# Mutating a nanobody against a Burkholderia ambifaria HicB-like antitoxin

The target is a HicB-like antitoxin domain-containing protein from Burkholderia ambifaria.

Target sequence: MSTIMEFPIAIHKDDGSVYGVTVPDIPGVHSWGETIEDAIKNTGVAIASHVKTLIDLGEDAGFTCSTIEELAGKPDYAGAVWALVKVDIPVSRMTGNLKS

Starting nanobody, numbered sequentially like the target: QVQLVETGGGLVQAGGSLRLSCAASGNILIDNLYGWFRQAPGKQRELVAAIFDLGFTLYADSVKGRFTISRDNTKGSVYLQMNSLKPEDTAVYYCAARSAESPTRFDNYWGRGTQVTVSS

Predicted structure:
Amino acid sequence: MSTIMEFPIAIHKDDGSVYGVTVPDIPGVHSWGETIEDAIKNTGVAIASHVKTLIDLGEDAGFTCSTIEELAGKPDYAGAVWALVKVDIPVSRMTGNLKS
Amino acid sequence: QVQLVETGGGLVQAGGSLRLSCAASGNILIDNLYGWFRQAPGKQRELVAAIFDLGFTLYADSVKGRFTISRDNTKGSVYLQMNSLKPEDTAVYYCAARSAESPTRFDNYWGRGTQVTVSS
Repeated sequence: MSTIMEFPIAIHKDDGSVYGVTVPDIPGVHSWGETIEDAIKNTGVAIASHVKTLIDLGEDAGFTCSTIEELAGKPDYAGAVWALVKVDIPVSRMTGNLKS
Repeated sequence: QVQLVETGGGLVQAGGSLRLSCAASGNILIDNLYGWFRQAPGKQRELVAAIFDLGFTLYADSVKGRFTISRDNTKGSVYLQMNSLKPEDTAVYYCAARSAESPTRFDNYWGRGTQVTVSS
């Protein structure tokens, strides 16, 4: 059983570097890519892998997903390109704790 | 101030192996995203491999099954084991790190690069 979550991601690029990605709702997840498309794809994989690792470690993997409107108005994100990344979050660790 | 230093490059025959090492000098950045990029002359730079904070790895399709990224947190070192090398792997290889110091700042650190040349 799984839940699909949509995470806003902020994409920035300095000259001479790669696209960097911040995931505001998941501290500790960062990603990158040579193109915006690659950065989005790599970030989807990074979020899914990060969440799976938290679950495997027995950590809390319940996240609240912000909206782009909430985040894009903040000065800290000025100039960011925004995308939404859908991540399918497995609940296999949680099957013993689920109520039917 | 973090500086990244690559070692282990050189000339190798096709089918051979090399191990690249990347060490951070100055402050050790333990919880960063690390990666290896490569660029051949006149070609676009490409991501080869990345290792994320919690240990997940990501590889370019062209190197999957041949290259392995790893890290040693006690030494602050990142490695790229390159097996079954092909002439098309010839490039300057760059170690890179991404720090999460600010959501609005793009803090990527780059090494100077090490040449890998694969001859037939």

Nothing here is measured: the structures are computed, and each mutation's effect is inferred from how a structure prediction model scores the interface.

## L58R, F106M and N108Y

Together, L58R, F106M and N108Y are predicted to weaken binding greatly. In the starting nanobody, CDR2 Leu58 rests against the target's helical Asn42 and Val45. In CDR3, Phe106 covers target strand residues His12 and Gly20, and Asn108 hydrogen bonds to target Ser17. The variant has no reliable pose, so its contacts cannot be read. Putting a charge beside Val45 is one plausible cost. The starting design remains the current lead.

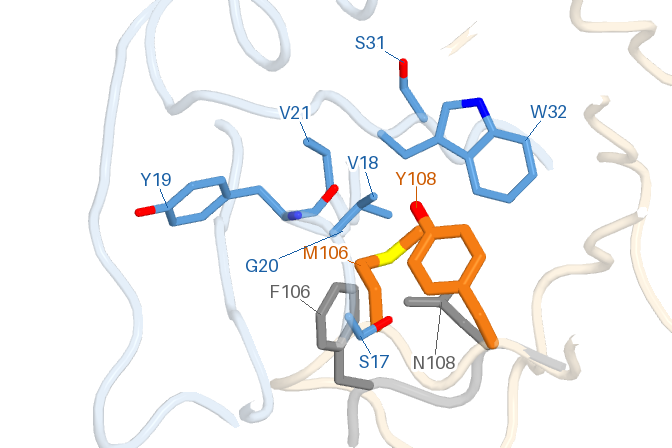
F106M and N108Y overlaid on the earlier pose near target Ser17, Gly20 and Trp32, with old side chains gray, new ones orange and target residues blue. Only one of the repeated predictions is pictured each time, with dashes for its possible hydrogen bonds; the text goes by what most predictions agree on, which may be fewer bonds.

## D53L

The CDR2 mutation D53L is predicted to improve binding. Asp53 only grazes the target's loop residue Gly28, whereas leucine packs against it. Glycine offers no side chain to pair with a carboxylate, so a nonpolar neighbor probably suits it better. The nanobody's Leu54 also gains contact with the target's own Leu54, while Phe106 shifts from target His12 toward Thr22 and His30. Although Asn108 loses its bond to target Ser17, this variant becomes the current lead.

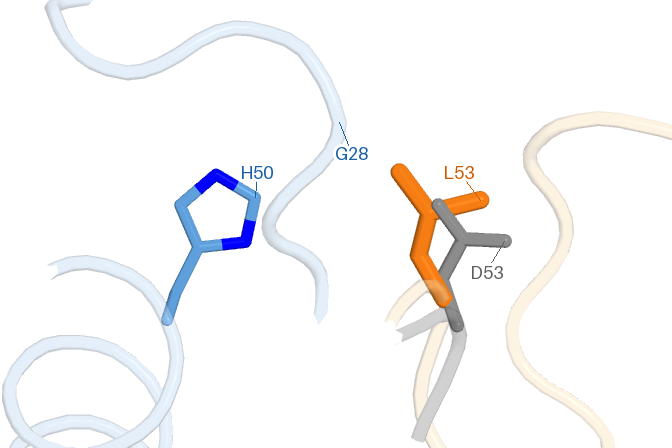
D53L beside target Gly28 and His50.

## Y34M, R98L and N108T

The combination of Y34M, R98L and N108T is inferior by the score. In the current lead, CDR3 Arg98 forms a salt bridge with target Asp14, hydrogen bonds to Thr22 and the Val21 backbone, and lies against Gly20, His30 and Trp32. Leucine keeps only the Trp32 contact. Nanobody position 108 trades a hydrogen bond to target Trp32 for bonds to Asp14 and Ser17, and CDR1 position 34 stays peripheral. Lost polar contacts at 98 may contribute, though that mutation is not isolated. All three are dropped.

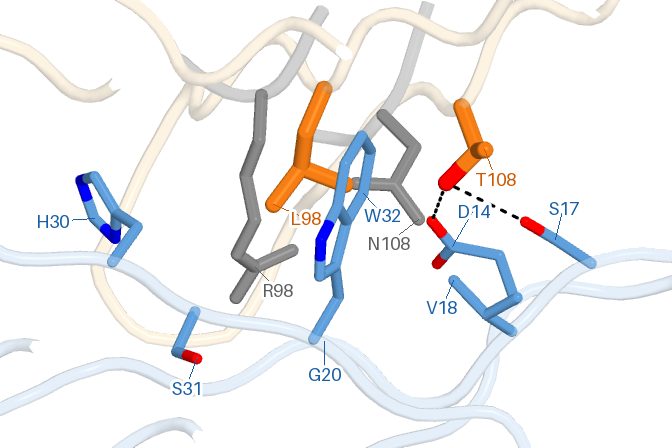
R98L and N108T among target Asp14, Ser17, His30 and Trp32.

## L33I, F52Y and F106V

A variant carrying L33I, F52Y and F106V is predicted to strengthen binding substantially. CDR1 Ile33 covers the same target strand as leucine did, from His30 to Trp32, and Val106 keeps the contacts with target Thr22 and His30. CDR2 Tyr52 preserves the ring's packing on target Ser31 and Ala46 and adds a hydrogen bond to Ser31.

Two more hydrogen bonds appear, from the nanobody's Asp31 backbone to target His30 and from Arg98 to the target's Ser31 backbone. This suggests a closer fit along the strand, though no single mutation can be credited. All three join the current lead.

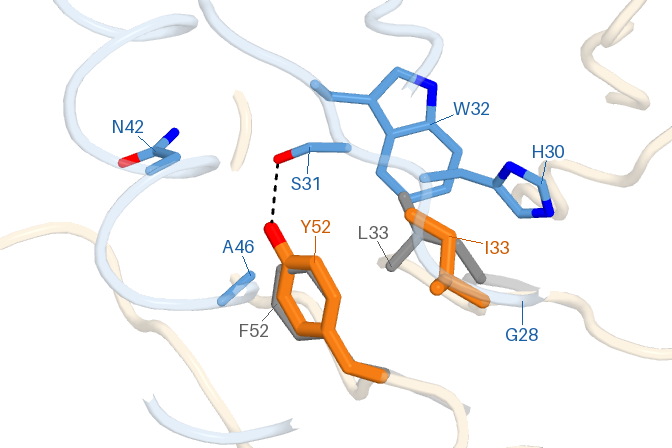
L33I and F52Y around target His30, Ser31, Trp32 and Ala46.

## N32L, L54N and L58G

N32L with L54N and L58G is predicted to be strongly deleterious. CDR1 Asn32 makes little contact, but the two CDR2 leucines lie along a target helix, position 54 against His50, Thr53 and Leu54, and position 58 against Asn42. Making one polar and removing the other's side chain probably strips away useful packing, although the model finds no dependable pose to confirm this. The current lead stays.

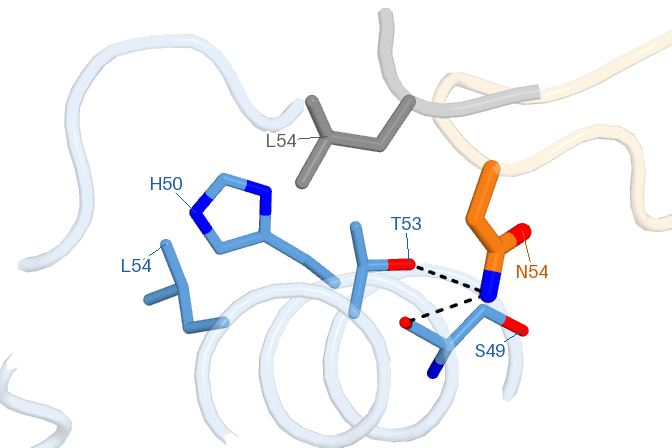
L54N facing target Ser49, His50, Thr53 and Leu54.

## A97W, T104V and V106Y

Three CDR3 mutations, A97W, T104V and V106Y, are predicted to impair binding severely. Thr104 hydrogen bonds to target Asp76 and sits against Tyr77. Valine is similar in shape but lacks the hydroxyl, and only brushes the target. Tyr106 holds no steady contact where valine met target Thr22 and His30, and Trp97 adds nothing despite its bulk. The nanobody's Asp31 and Arg98 also lose their newly gained strand bonds, suggesting a wider disturbance. None is kept.

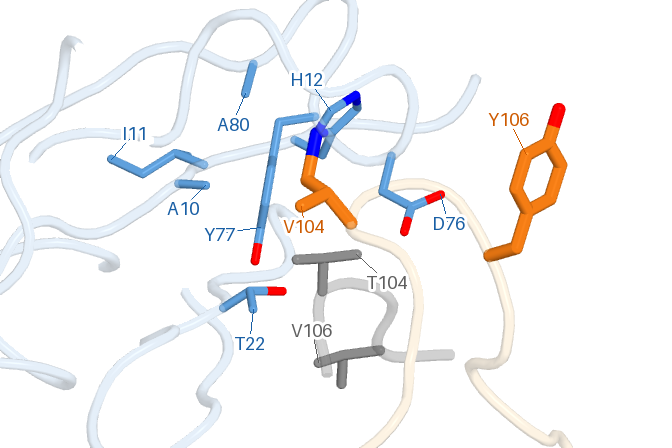
T104V and V106Y near target His12, Thr22, Asp76 and Tyr77, with the old nanobody overlaid on the new pose.

## L54F

L54F is predicted to be roughly neutral. Phenylalanine meets the same target residues as leucine: His50, Thr53 and Leu54. This helical patch seems to accept either hydrophobic shape without rewarding the extra size. The current lead keeps leucine.

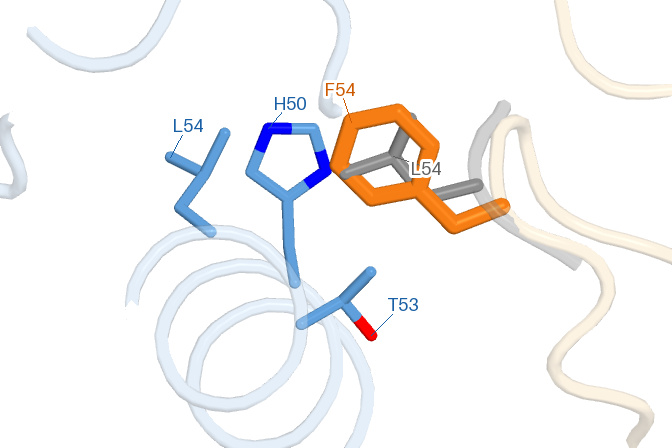
L54F against target His50, Thr53 and Leu54.

## Y34W, G35Y, L53M and N108S

Combining Y34W, G35Y, L53M and N108S is predicted to diminish binding sharply, and no trustworthy pose emerges. In the current lead, CDR1 Tyr34 and Gly35 lie at the fringe of target Trp32, Asn108 hydrogen bonds to that residue, and Leu53 covers target Gly28. An aromatic ring in place of glycine could crowd the interface or the nanobody itself, but that is conjecture. The variant is set aside.

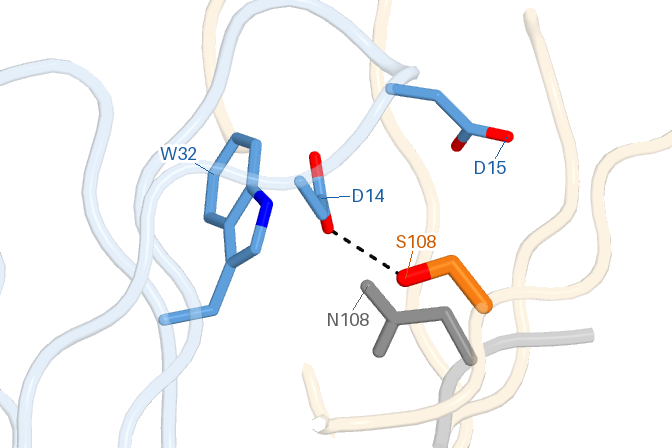
N108S near target Asp14, Asp15 and Trp32.

## A100P

By the score, the CDR3 mutation A100P is inferior. Proline packs against target His30, which alanine hardly reaches. The nanobody's Tyr52 and Arg105 also gain contacts, with target Val29 and Asp76 respectively, but its Asp31 backbone loses the hydrogen bond to His30. In this background, the lost bond may outweigh the added packing. The current lead is unchanged.

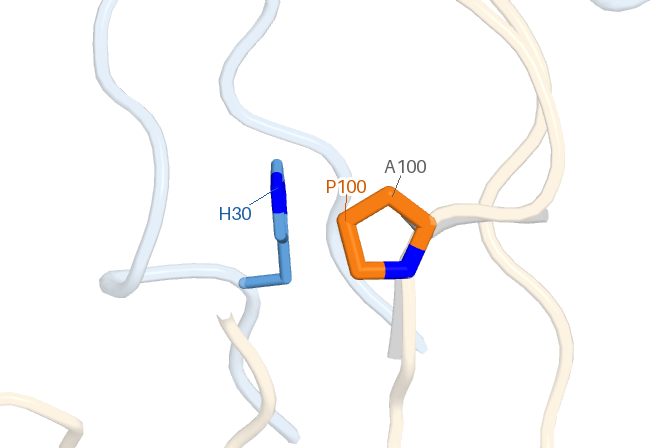
A100P next to target His30.

## N108T

On its own, N108T is predicted to weaken binding markedly. Locally it looks attractive: threonine keeps the hydrogen bond to target Trp32, packs against that residue and adds a bond to Asp14. Elsewhere, however, the nanobody's Ile33 and Arg98 lose their packing and backbone hydrogen bond, respectively, at target Ser31. The branched side chain may shift how this version of CDR3 sits on the strand. Asn108 stays.

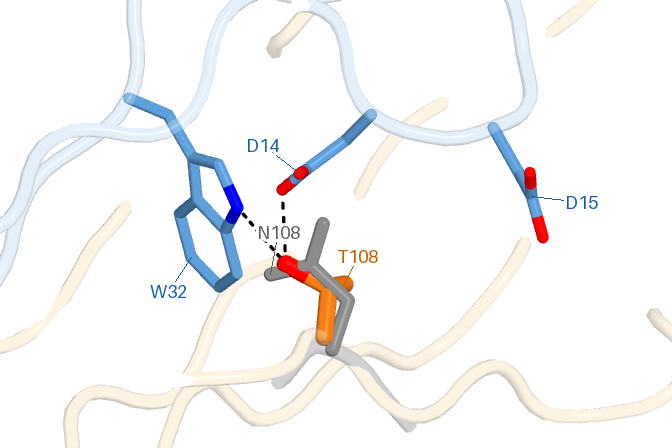
N108T alongside target Asp14, Asp15 and Trp32.

## Y52I, L54K, F56L and L58D

Rewriting CDR2 with Y52I, L54K, F56L and L58D is predicted to be highly deleterious. The mutations remove Tyr52's hydroxyl, which bonds to target Ser31, and Phe56's ring, which spans target Val45, Ala46 and Ser49. They also put charges in place of both helix-facing leucines. The model cannot place this variant with confidence, but a loss of hydrophobic cover on the helix is a reasonable inference. Nothing is carried forward.

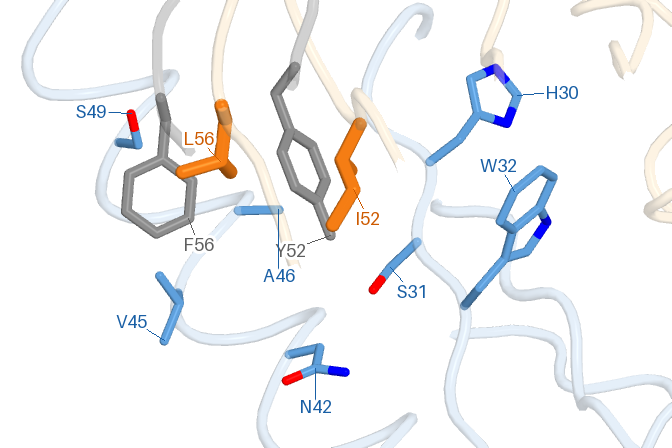
Y52I and F56L near target Ser31, Val45, Ala46 and Ser49.

## N32Q, L53F, P103S and R105Y

The variant with N32Q, L53F, P103S and R105Y is far inferior by the score. CDR3 Tyr105 makes new contacts, lying against target His12 and hydrogen bonding to the Ala78 backbone. However, Phe53 only skims target Gly28, and Gln32 and Ser103 lose the slight contacts their predecessors had. The nanobody's Asp31, Ile33 and Arg98 each lose a strand interaction too, which the gain at the edge apparently cannot offset. The current lead stands.

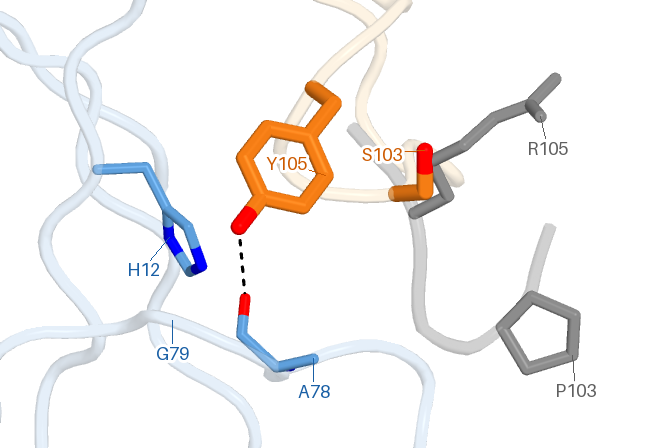
R105Y and P103S near target His12, Ala78 and Gly79, with the old nanobody overlaid on the new pose.

## D31I, L53A, L54D and R98L

D31I, L53A, L54D and R98L are jointly predicted to impair binding heavily. Ile31 loses the backbone bond to target His30, Ala53 no longer reaches Gly28, and the charged Asp54 makes only glancing contact with the helix. Leu98 again keeps just target Trp32, having no side-chain group that can hydrogen bond. With losses in all three CDRs, the blame cannot be divided. All four are discarded.

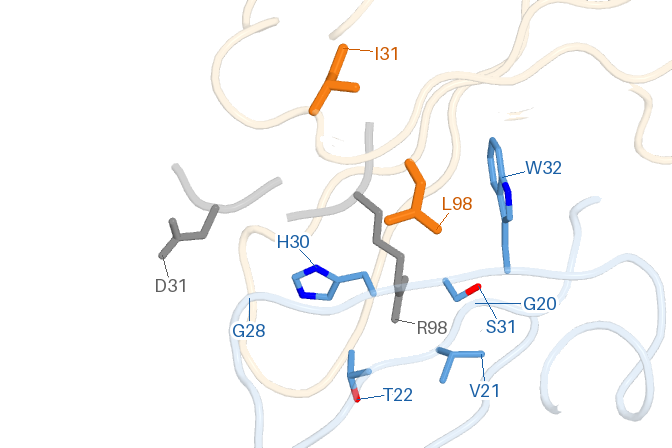
R98L and D31I by target Val21, Thr22, His30, Ser31 and Trp32.

## L53F, L54V, S99N and P103V

Binding is predicted to weaken considerably with L53F, L54V, S99N and P103V. Phe53 again fails to settle on target Gly28. The shorter Val54 touches target Ser49 and Thr53 but gives up His50 and Leu54. In CDR3, Asn99 stays marginal, while Val103 gains packing on target Tyr77 and a backbone bond to Thr22. The CDR2 losses, along with Asp31's broken bond to target His30, may matter more than those gains. The current lead is retained.

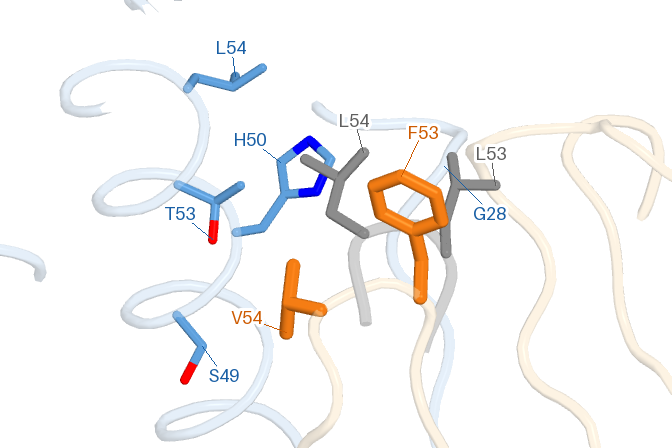
L54V and L53F opposite target Gly28, Ser49, His50, Thr53 and Leu54.

## R98W

The single mutation R98W is predicted to diminish binding drastically, leaving no credible pose. Arg98 threads among target Gly20, Val21, His30 and Trp32, hydrogen bonding to Thr22 and to the Val21 and Ser31 backbones. The site probably needs a slender, flexible side chain with a polar tip, which a rigid indole cannot imitate. The mutation is rejected.

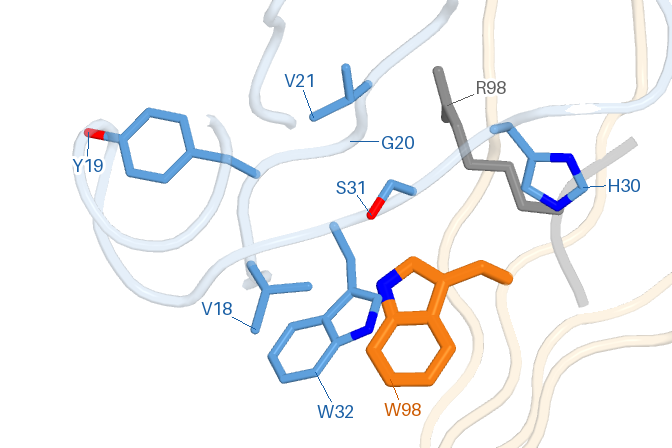
R98W amid target Gly20, Val21, His30, Ser31 and Trp32.

## I30N, R98Q, A100P and N108T

Taken together, I30N, R98Q, A100P and N108T are predicted to boost binding. Gln98 gives up arginine's reach to target Gly20, Val21 and Thr22, but keeps the Ser31 backbone bond and the packing on His30 and Trp32, and adds a hydrogen bond to His30. Pro100 rests on target His30, this time with Asp31's backbone bond intact, and Thr108 packs against target Trp32. CDR1 position 30 makes no stable contact either way.

In the framework, Phe37 and Arg45 gain packing on target Glu34, and the nanobody's Glu46 no longer sits close to that like charge. A100P and N108T each scored worse alone, so their effects evidently depend on context. The shorter side chain at 98 may accommodate them, though no variant isolates it. All four enter the current lead.

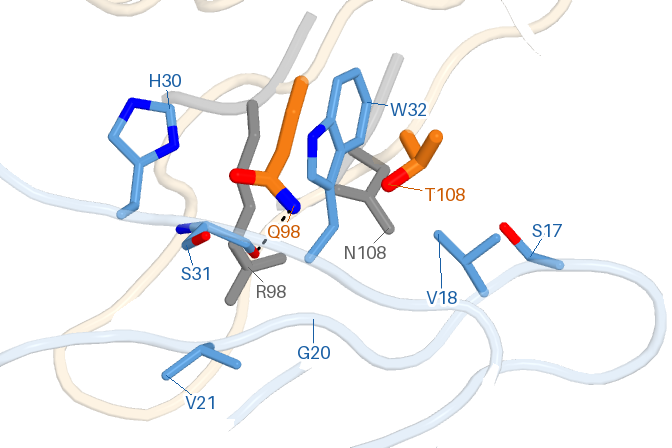
R98Q and N108T near target Gly20, His30, Ser31 and Trp32.

## N32S, G35H, Y52H and A96V

The set N32S, G35H, Y52H and A96V is predicted to be very deleterious. Gly35 and CDR3 Ala96 are small residues beside target Trp32, so enlarging both may leave too little room for its ring. Histidine may also fail to reproduce Tyr52's bond to target Ser31. Both ideas are tentative because the pose is unreliable. The current lead holds.

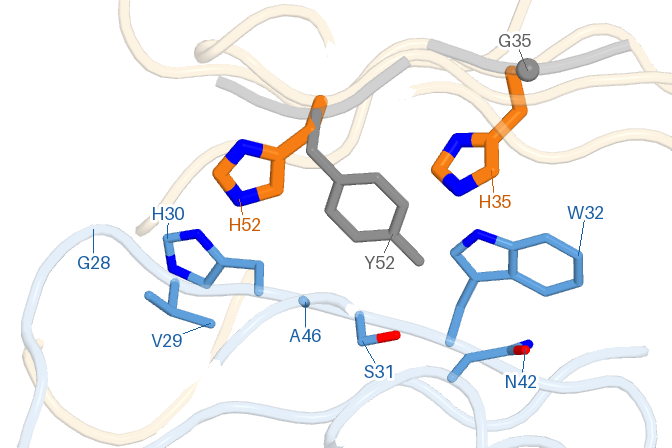
Y52H and G35H around target His30, Ser31, Trp32 and Ala46.

## P100T, T104S and V106K

P100T, T104S and V106K in CDR3 score as greatly inferior. Thr100 keeps target His30 and adds Gly28, but Ser104 touches only Asp76, where threonine nestled among Ala10, Tyr77 and Ala80. Lys106 retains a backbone bond to target His12 while losing valine's packing on Gly20 and His30. The nanobody's Asp31 also loses its bond to His30, and its Glu46 returns to the vicinity of target Glu34. Lost nonpolar contact is a plausible contributor, and the variant is dropped.

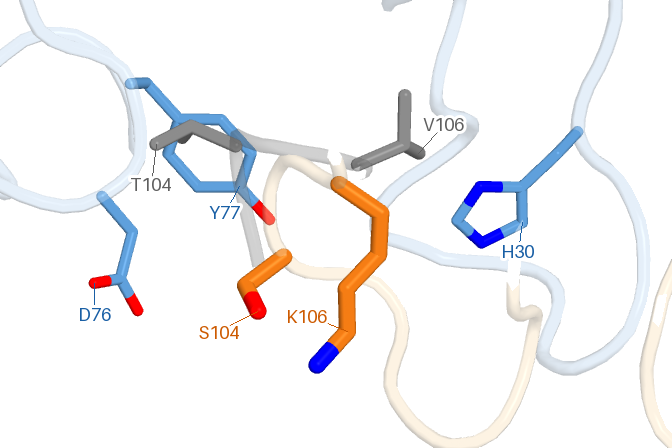
T104S and V106K near target His30, Asp76 and Tyr77, with the old nanobody overlaid on the new pose.

## The resulting design

The best design overall carries I30N, L33I, F52Y, D53L, R98Q, A100P, F106V and N108T. Its interface is modelled with confidence, and it is predicted to bind much more strongly than the starting nanobody.

Final sequence: QVQLVETGGGLVQAGGSLRLSCAASGNILNDNIYGWFRQAPGKQRELVAAIYLLGFTLYADSVKGRFTISRDNTKGSVYLQMNSLKPEDTAVYYCAAQSPESPTRVDTYWGRGTQVTVSS

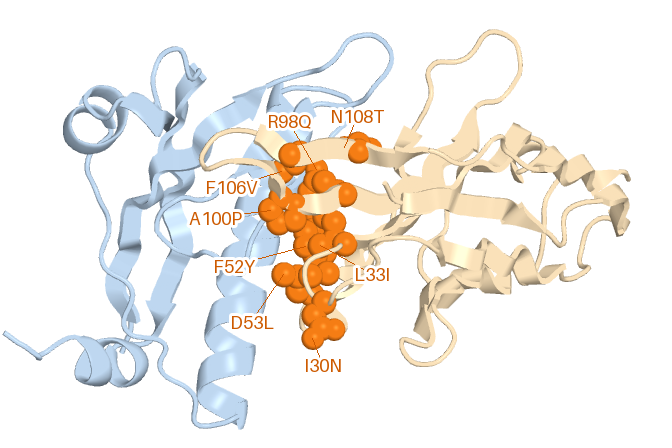
The whole final complex, with the target pale blue, the nanobody pale orange and side chains that differ from the start as orange spheres.

## What this target wants from a binder

The predictions favor a close fit along the target's His30, Ser31 and Trp32. The nanobody's Ile33, Phe37, Ala96, Pro100 and Val106 provide nonpolar cover here, while Tyr52, the Asp31 backbone and a slender polar residue at 98 supply hydrogen bonds. Gln98, Pro100 and Thr108 are supported only as a group, introduced alongside Asn30.

On the target helix from Asn42 to Leu54, the predictions favor hydrophobic CDR2 side chains: leucine or phenylalanine at 54, with Phe56 and Leu58 retained. Leucine is preferred to aspartate at 53, facing target Gly28. Around the edges, the best design keeps Thr104 against target Tyr77 and pairs Arg45 and Arg105 with target Glu34 and Asp14.

The predictions argue against tryptophan at 98 and, less directly because they come from combined mutations, against leucine there, charges on the helix-facing positions, and bulk at 35 and 96. Added local contacts tend not to pay off when the hydrogen bonds to the target's His30 and Ser31 are lost.